User: How does a nanobody grip a site where exposed strand backbone and glutamates lie beside aromatic rings? The target is a DUF3850 domain-containing protein.

Target sequence: MIHELQIASSTFKDVIKNKKQIEVEYTTDFKVGDTVILQSFKDKKFTGIEVNKEIEYFVKLGNGYVELGIK

Starting nanobody: QLQLVESGGGLVQAGGSMRLSCAASGTDDIDRMGWHRQAPGKQRELVARIIDVYPKYDDSVKGRFTISRDNTKNTVYLQMNSLKVEDTAVYYCAATPFVLGRVFSDSDYYWGQGTQVTVSS

Structure prediction before any mutation:
């Protein structure tokens, strides 16, 4: 299944360069192995940069938030 | 509530052209608009979408289809040229509001009712 995530360009760089896990809000269930398309935004505008990643793990944090590990 | 109305579908001969339109109403904060299609017995698949000024196309339509958007009318267009029989499908307009830091999927999209495009040989 394919999911999308709009994130700040600074966070996008941290995730790509440092393989940092991210804490994000969700409304749709997902599972390990699903694709997430990371879309980089700056000042509420799409930068035109996106990348496909695979969900490696996730931890539900409560209140509709999740920690995503992606590869 | 966001509502989407498609128009422009129909029957066309292979090699022909057709233009689809989709008007959105009910909100002023639409991040992206696009087109998906579903052929008989297949899953709905992305055809084209546009975010701001950045289009994205499925490889099967690249060079033949052009997506454009009129933000003053909240309307997206799909110009389909060099149509092939395999382009036959129900075409759905899709839109989403801007939402930073939230994971979403096509179940979170607003969808139109769909318009049939049939390409005859």
């Amino acid at each position: 299944m394919i999911h999308e995530l709009q994130i700040a360009s600074s966070t996008f760089k941290d995730v790509i360069k440092n393989k940092k896990q991210i804490e994000v809000e969700y409304t749709t269930d997902f599972k390990v192995g699903d694709t997430v398309i990371l879309q980089s935004f700056k000042d509420k505008k799409f930068t035109g940069i996106e990348v496909n990643k695979e969900i490696e793990y996730f931890v539900k944090l409560g209140n509709g938030y999740v920690e995503l590990g992606i590869k | 509530q966001l509502q989407l109305v498609e128009s422009g579908g129909g029957l066309v001969q292979a090699g022909g052209s057709m233009r689809l339109s989709c008007a959105a109403s009910g909100t002023d904060d639409i991040d992206r608009m696009g087109w998906h299609r579903q052929a008989p017995g297949k899953q709905r698949e992305l055809v084209a979408r546009i975010i701001d000024v950045y289009p994205k196309y499925d490889d099967s339509v690249k060079g033949r289809f052009t997506i454009s958007r009129d933000n003053t009318k909240n309307t997206v267009y799909l110009q389909m040229n060099s149509l092939k029989v395999e382009d036959t499908a129900v075409y759905y307009c899709a839109a989403t509001p801007f939402v930073l830091g939230r994971v979403f999927s096509d179940s979170d999209y607003y969808w139109g009712q769909g318009t049939q495009v049939t390409v005859s040989s």

Advisor: It must satisfy polar groups while covering hydrophobic ones. In the starting model, CDR3 pairs with the backbone of target Glu4, Gln6 and Glu25, CDR1 meets target Phe41, and CDR2 reaches target Phe46 and Glu50. Numbering is sequential along each chain, with no antibody scheme. All structures and binding verdicts here are predictions, unsupported by experiment.

User: What's the verdict on changing phenylalanine 98 to isoleucine and glycine 101 to methionine in the binder? Phe98 rests against target Gln6, Phe41 and Lys44, while Gly101 pairs with the backbone of target Gln6 and Glu25.

Advisor: Unfavorable: much weaker predicted binding. No reliable complex emerges. Methionine may crowd the paired backbones, but neither change is isolated.

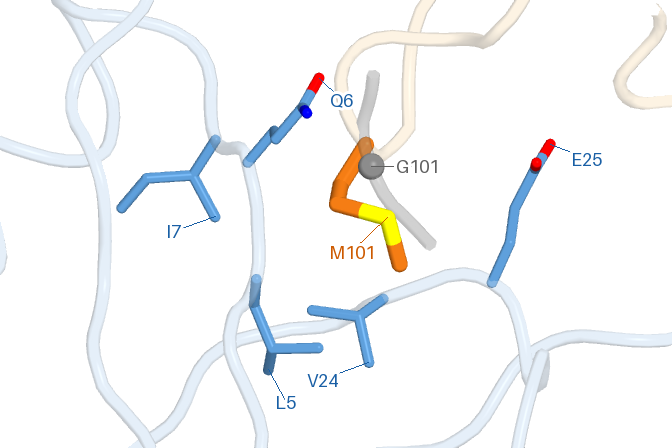
Glycine 101 to methionine near target Gln6 and Glu25, with the old residue gray, the new orange and target residues blue. The close-ups each come from a single predicted structure, whose polar contacts are dashed; some don't hold up in repeat predictions, and the text doesn't count them.

User: Gain, loss or no change from serine 105 to threonine? Ser105 only grazes target Met1, Ile2, His3 and Thr28.

Advisor: Essentially no predicted change. Threonine settles against target Met1 and His3, apparently adding too little to matter, so the starting design remains the parent sequence.

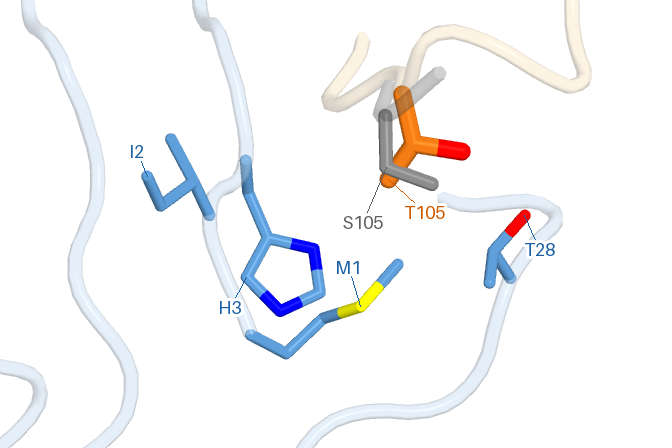
Serine 105 to threonine beside target Met1 and His3.

User: If we change valine 103 to tyrosine, does the binder hold on differently? Val103 nestles against target His3, Leu5 and Val24 and pairs with the backbone of target Glu25.

Advisor: Yes, it is predicted to lose much of its hold. The candidate has no dependable placement, perhaps because the ring is too large for valine's space.

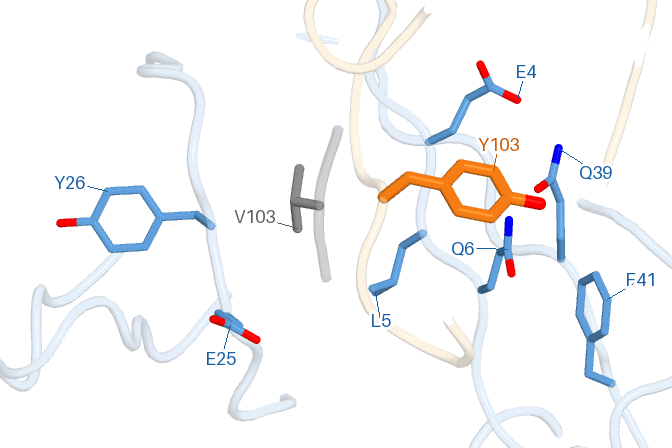
Valine 103 to tyrosine, overlaid on the parent pose near target Leu5 and Glu25.

User: Does changing arginine 32 to glycine and phenylalanine 98 to leucine give tighter predicted binding than the parent sequence? Arg32 forms a salt bridge with target Glu4 and a hydrogen bond to target Gln39; Phe98 lies against target Phe41.

Advisor: No, predicted binding is far looser. Without a trustworthy complex, this pair alone cannot show which change is responsible.

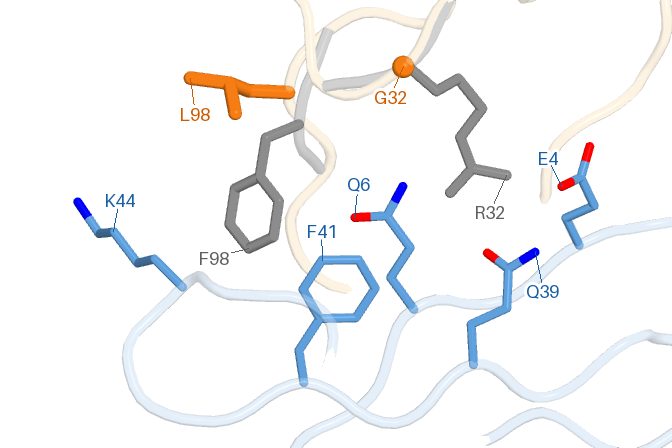
Arginine 32 to glycine and phenylalanine 98 to leucine, overlaid on the parent pose near target Glu4 and Phe41.

User: What's the verdict on tyrosine 54 to tryptophan? This CDR2 residue covers target Phe46, Thr47 and Gly48.

Advisor: Indifferent: no real change in predicted binding. Tryptophan keeps that packing and hydrogen-bonds to the backbone of target Phe46. Either aromatic seems to suit this loop, and tyrosine stays.

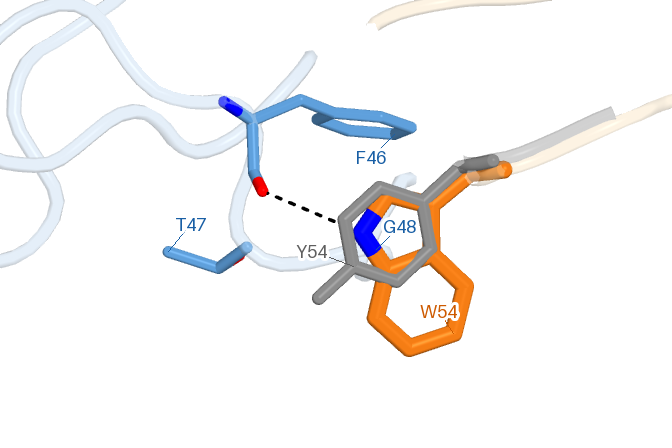
Tyrosine 54 to tryptophan beside target Phe46, Thr47 and Gly48.

User: Gain, loss or no change from leucine 100 to threonine with arginine 102 to glutamine? Leu100 touches target Gln6 and Ile7, and Arg102 lies along target Glu25 and Thr27.

Advisor: A large predicted loss. No convincing binding arrangement remains. Reduced hydrophobic surface or lost positive charge near the glutamate could each contribute.

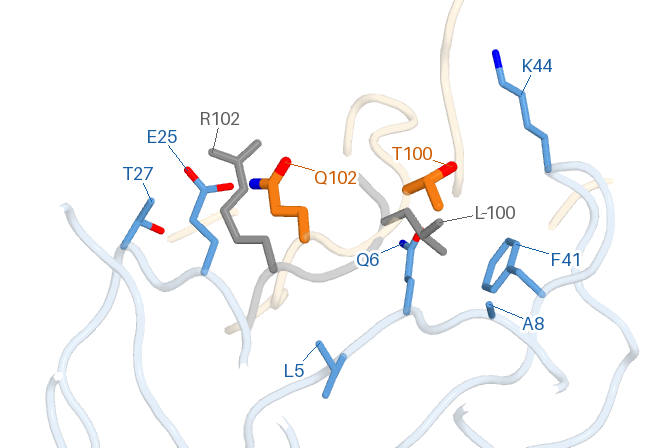
Leucine 100 to threonine and arginine 102 to glutamine, overlaid on the parent pose near target Gln6 and Glu25.

User: Does the hold differ with aspartate 28 to serine and aspartate 106 to serine? Neither aspartate touches the target consistently.

Advisor: Yes, this candidate is predicted to hold on better and becomes the parent sequence. Neither serine makes lasting contact, so contacts don't explain the gain. Removing negative charge may ease repulsion from the site's glutamates.

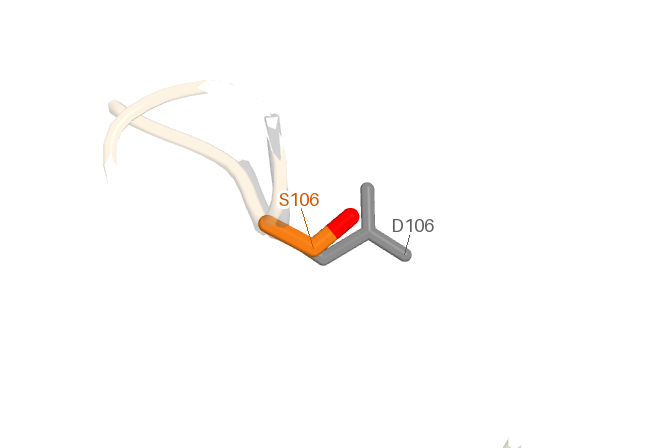
Aspartate 106 to serine, with no target residue close enough to draw.

User: Does changing tyrosine 109 to valine tighten predicted binding? Tyr109 hydrogen-bonds to target Glu4.

Advisor: No, the expected binding is much weaker. The complex becomes uncertain, plausibly because valine has neither the reach nor the hydroxyl to engage that glutamate.

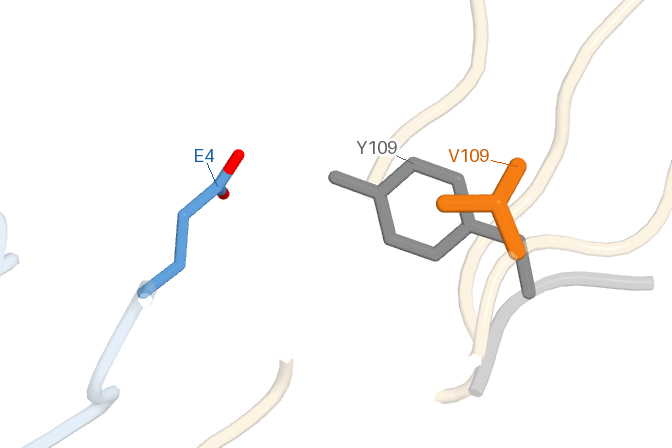
Tyrosine 109 to valine near target Glu4.

User: What's the verdict on arginine 32 to glycine alone? The arginine's partners are target Glu4 and Gln39.

Advisor: Favorable: much stronger predicted binding, and the change joins the parent sequence. Gly32 makes no steady contact, but binder Pro97 and Leu100 gain backbone hydrogen bonds to target Gln6. Leu100 also meets target Phe41, which binder Ile51 leaves. Removing arginine's bulk may let CDR3 settle closer. This casts suspicion on Leu98 in the earlier pair, although that candidate also lacked the new serines.

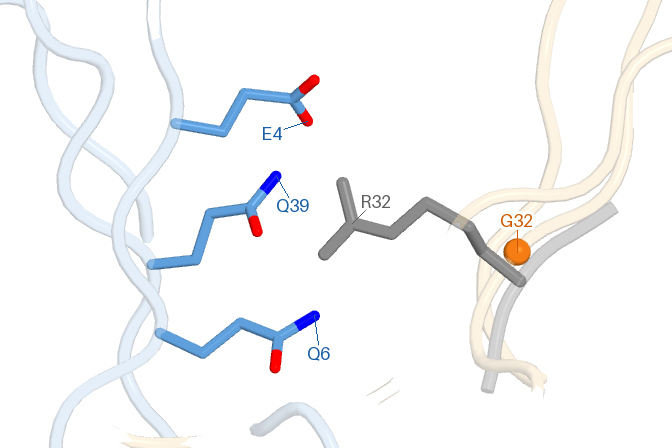
Arginine 32 to glycine near target Glu4, Gln6 and Gln39.

User: Gain, loss or no change from valine 103 to methionine? Valine sits against target His3, Leu5 and Val24.

Advisor: A large computed loss. The binder finds no reliable position. As with tyrosine, this suggests limited room, and valine's branching may also favor strand pairing.

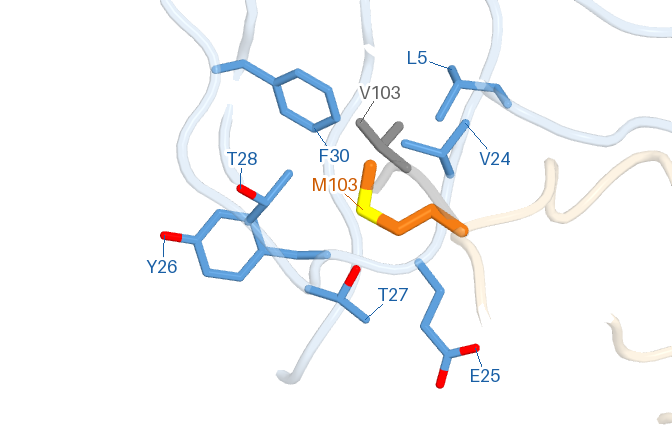
Valine 103 to methionine near target Leu5, Val24 and Glu25.

User: Does the binder hold differently with tyrosine 54 to asparagine and phenylalanine 98 to valine? Tyr54 covers the target's Phe46 loop, now bonding to its Thr47 backbone, while Phe98 touches target Phe41 and Lys44.

Advisor: Yes, its modelled hold is far weaker. No credible complex forms. Shrinking both aromatics probably sacrifices packing, though their contributions cannot be separated.

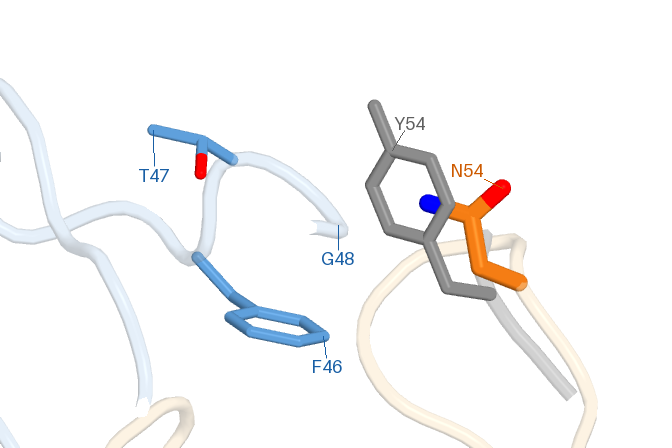
Tyrosine 54 to asparagine, overlaid on the parent pose beside target Phe46, Thr47 and Gly48.

User: Does phenylalanine 104 to lysine make the modelled binding tighter? Phe104 lies over target Glu4 and Gln6 and pairs with that glutamate's backbone.

Advisor: No, it is predicted to bind less tightly. Lysine keeps the backbone pairing and hydrogen-bonds to target Gln6, while binder Arg102 and Asp108 gain contact with target Thr27. However, binder Leu100 loses its bond to target Gln6, and binder Tyr109 its packing against target Glu4. The new contacts apparently cannot replace the ring.

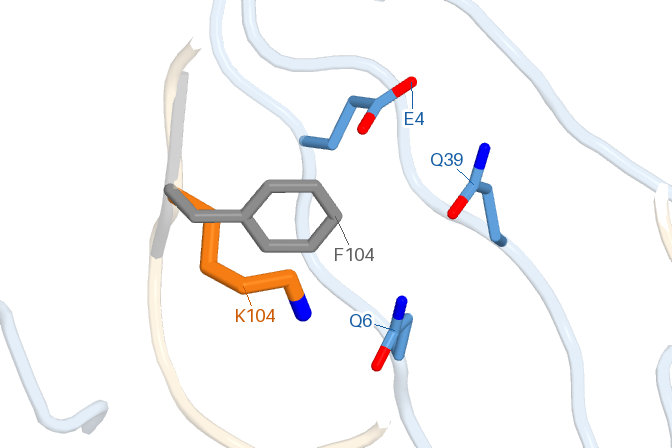
Phenylalanine 104 to lysine near target Glu4, Gln6 and Gln39.

User: What's the verdict on aspartate 52 to serine with leucine 100 to histidine? Asp52 brushes target Phe46, and Leu100 contacts target Gln6, Ile7 and Phe41.

Advisor: Unfavorable: much weaker predicted binding. The placement is unresolved. Like threonine, histidine may be too polar for position 100, but neither is tested alone.

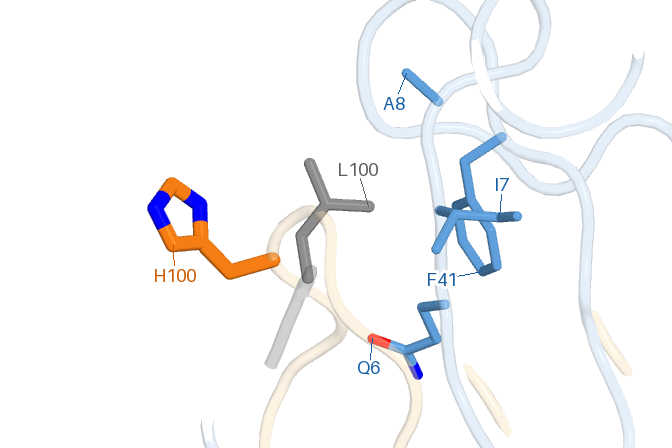
Leucine 100 to histidine, overlaid on the parent pose near target Gln6, Ile7 and Phe41.

User: Gain, loss or no change from arginine 102 to tyrosine with serine 107 to leucine? Arg102 leans on target Glu25, and Ser107 skims target Thr28.

Advisor: A large predicted loss. There is no dependable interface to inspect. Arginine may suit its acidic neighbor better than tyrosine or glutamine, though both replacements come with another change.

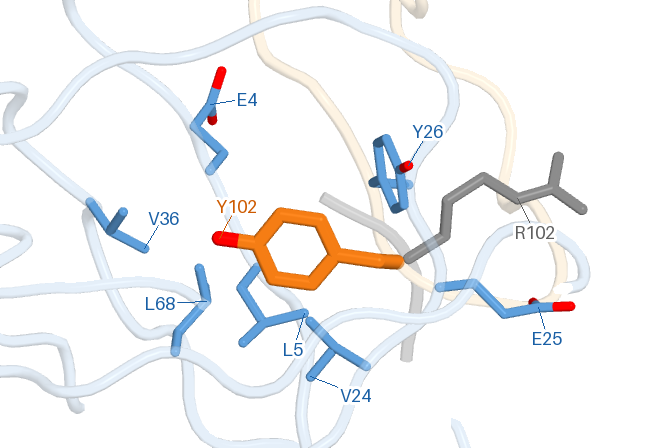
Arginine 102 to tyrosine, overlaid on the parent pose near target Val24, Glu25 and Tyr26.

User: Does the hold differ with aspartate 31 to phenylalanine and serine 107 to glutamate? Asp31 hydrogen-bonds to target Gln6 and touches target Phe41, while Ser107 scarcely reaches target Thr28.

Advisor: Yes, the predicted hold weakens. Phe31 spreads over target Phe41, Lys44, Lys45 and Phe46, and Glu107 grazes target Met1 and Thr28. Target Gln6 loses its bonds from binder positions 31 and 100, which may outweigh the added packing, although the glutamate could also contribute.

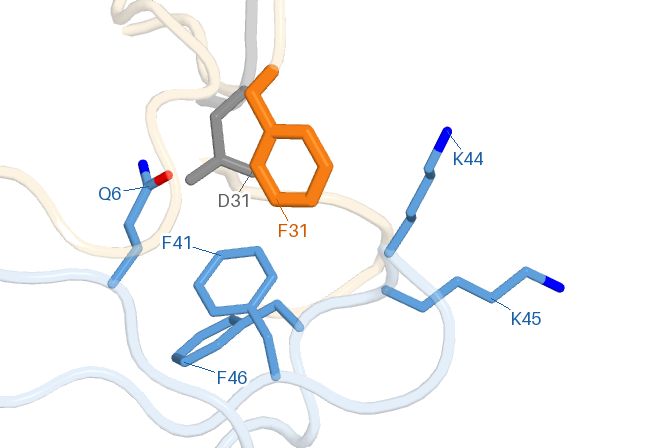
Aspartate 31 to phenylalanine near target Gln6, Phe41 and Phe46.

User: Is the expected binding tighter with aspartate 108 to glutamine and tyrosine 109 to asparagine? Asp108 lightly touches target Thr28, while Tyr109 bonds to and rests against target Glu4.

Advisor: No, it is predicted to be far looser. No clear binding mode survives. Losing tyrosine's reach could be enough, given the valine result there, but Gln108 may share the blame.

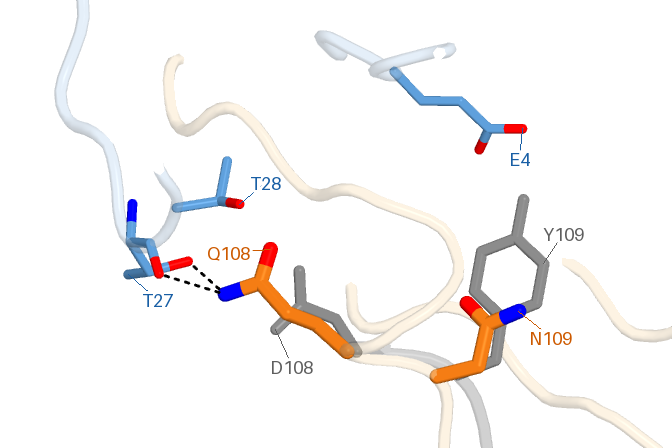
Aspartate 108 to glutamine and tyrosine 109 to asparagine near target Glu4, Thr27 and Thr28.

User: What's the verdict on phenylalanine 104 to asparagine? The ring covers target Glu4 and Gln6.

Advisor: Unfavorable: much weaker predicted binding. This candidate cannot be placed reliably. Lysine's long chain may preserve some of the cover that short, polar asparagine cannot provide.

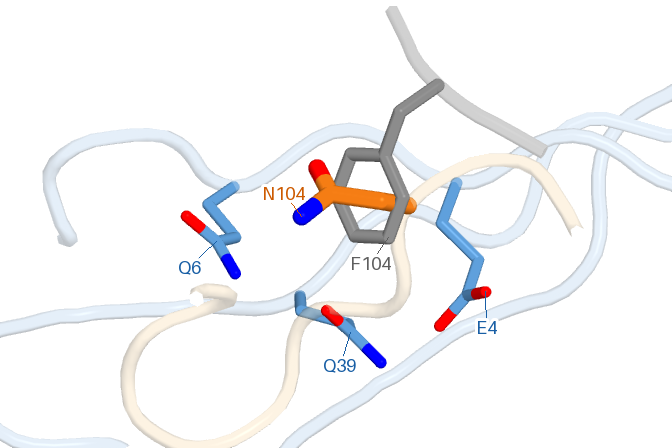
Phenylalanine 104 to asparagine, overlaid on the parent pose near target Glu4 and Gln6.

User: Which candidate comes out best overall?

Advisor: The one combining aspartate 28 to serine, arginine 32 to glycine and aspartate 106 to serine. Its interface is confidently modelled, and its predicted binding is far better than the starting design's.

Final sequence: QLQLVESGGGLVQAGGSMRLSCAASGTSDIDGMGWHRQAPGKQRELVARIIDVYPKYDDSVKGRFTISRDNTKNTVYLQMNSLKVEDTAVYYCAATPFVLGRVFSSSDYYWGQGTQVTVSS

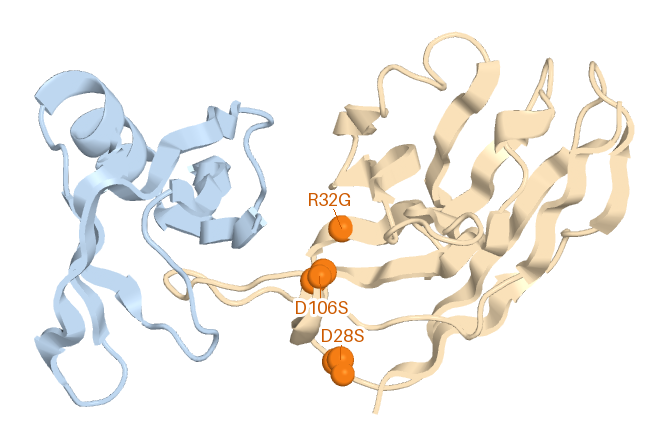
The final complex, with the target pale blue, the binder pale orange and side chains that differ from the start as orange spheres.

User: What does this target want from a binder?

Advisor: The predictions favor a CDR3 whose backbone bonds to target Glu4, Gln6 and Glu25. Single changes support compact valine at binder position 103, an aromatic ring at 104 and tyrosine at 109. Paired changes suggest, less firmly, keeping Asp31 for hydrogen bonding, Phe98 and Leu100 for hydrophobic packing, tiny Gly101 and positive Arg102. In CDR2, position 54 accepts tyrosine or tryptophan, while Arg49 and Lys56, never varied, form salt bridges with target Glu50.

The predictions also favor glycine over arginine at binder position 32, despite the lost salt bridge, and neutral serines at 28 and 106 together. They argue against bulk at 103, shortening Tyr109, and trading the loop's hydrophobic side chains for polar ones.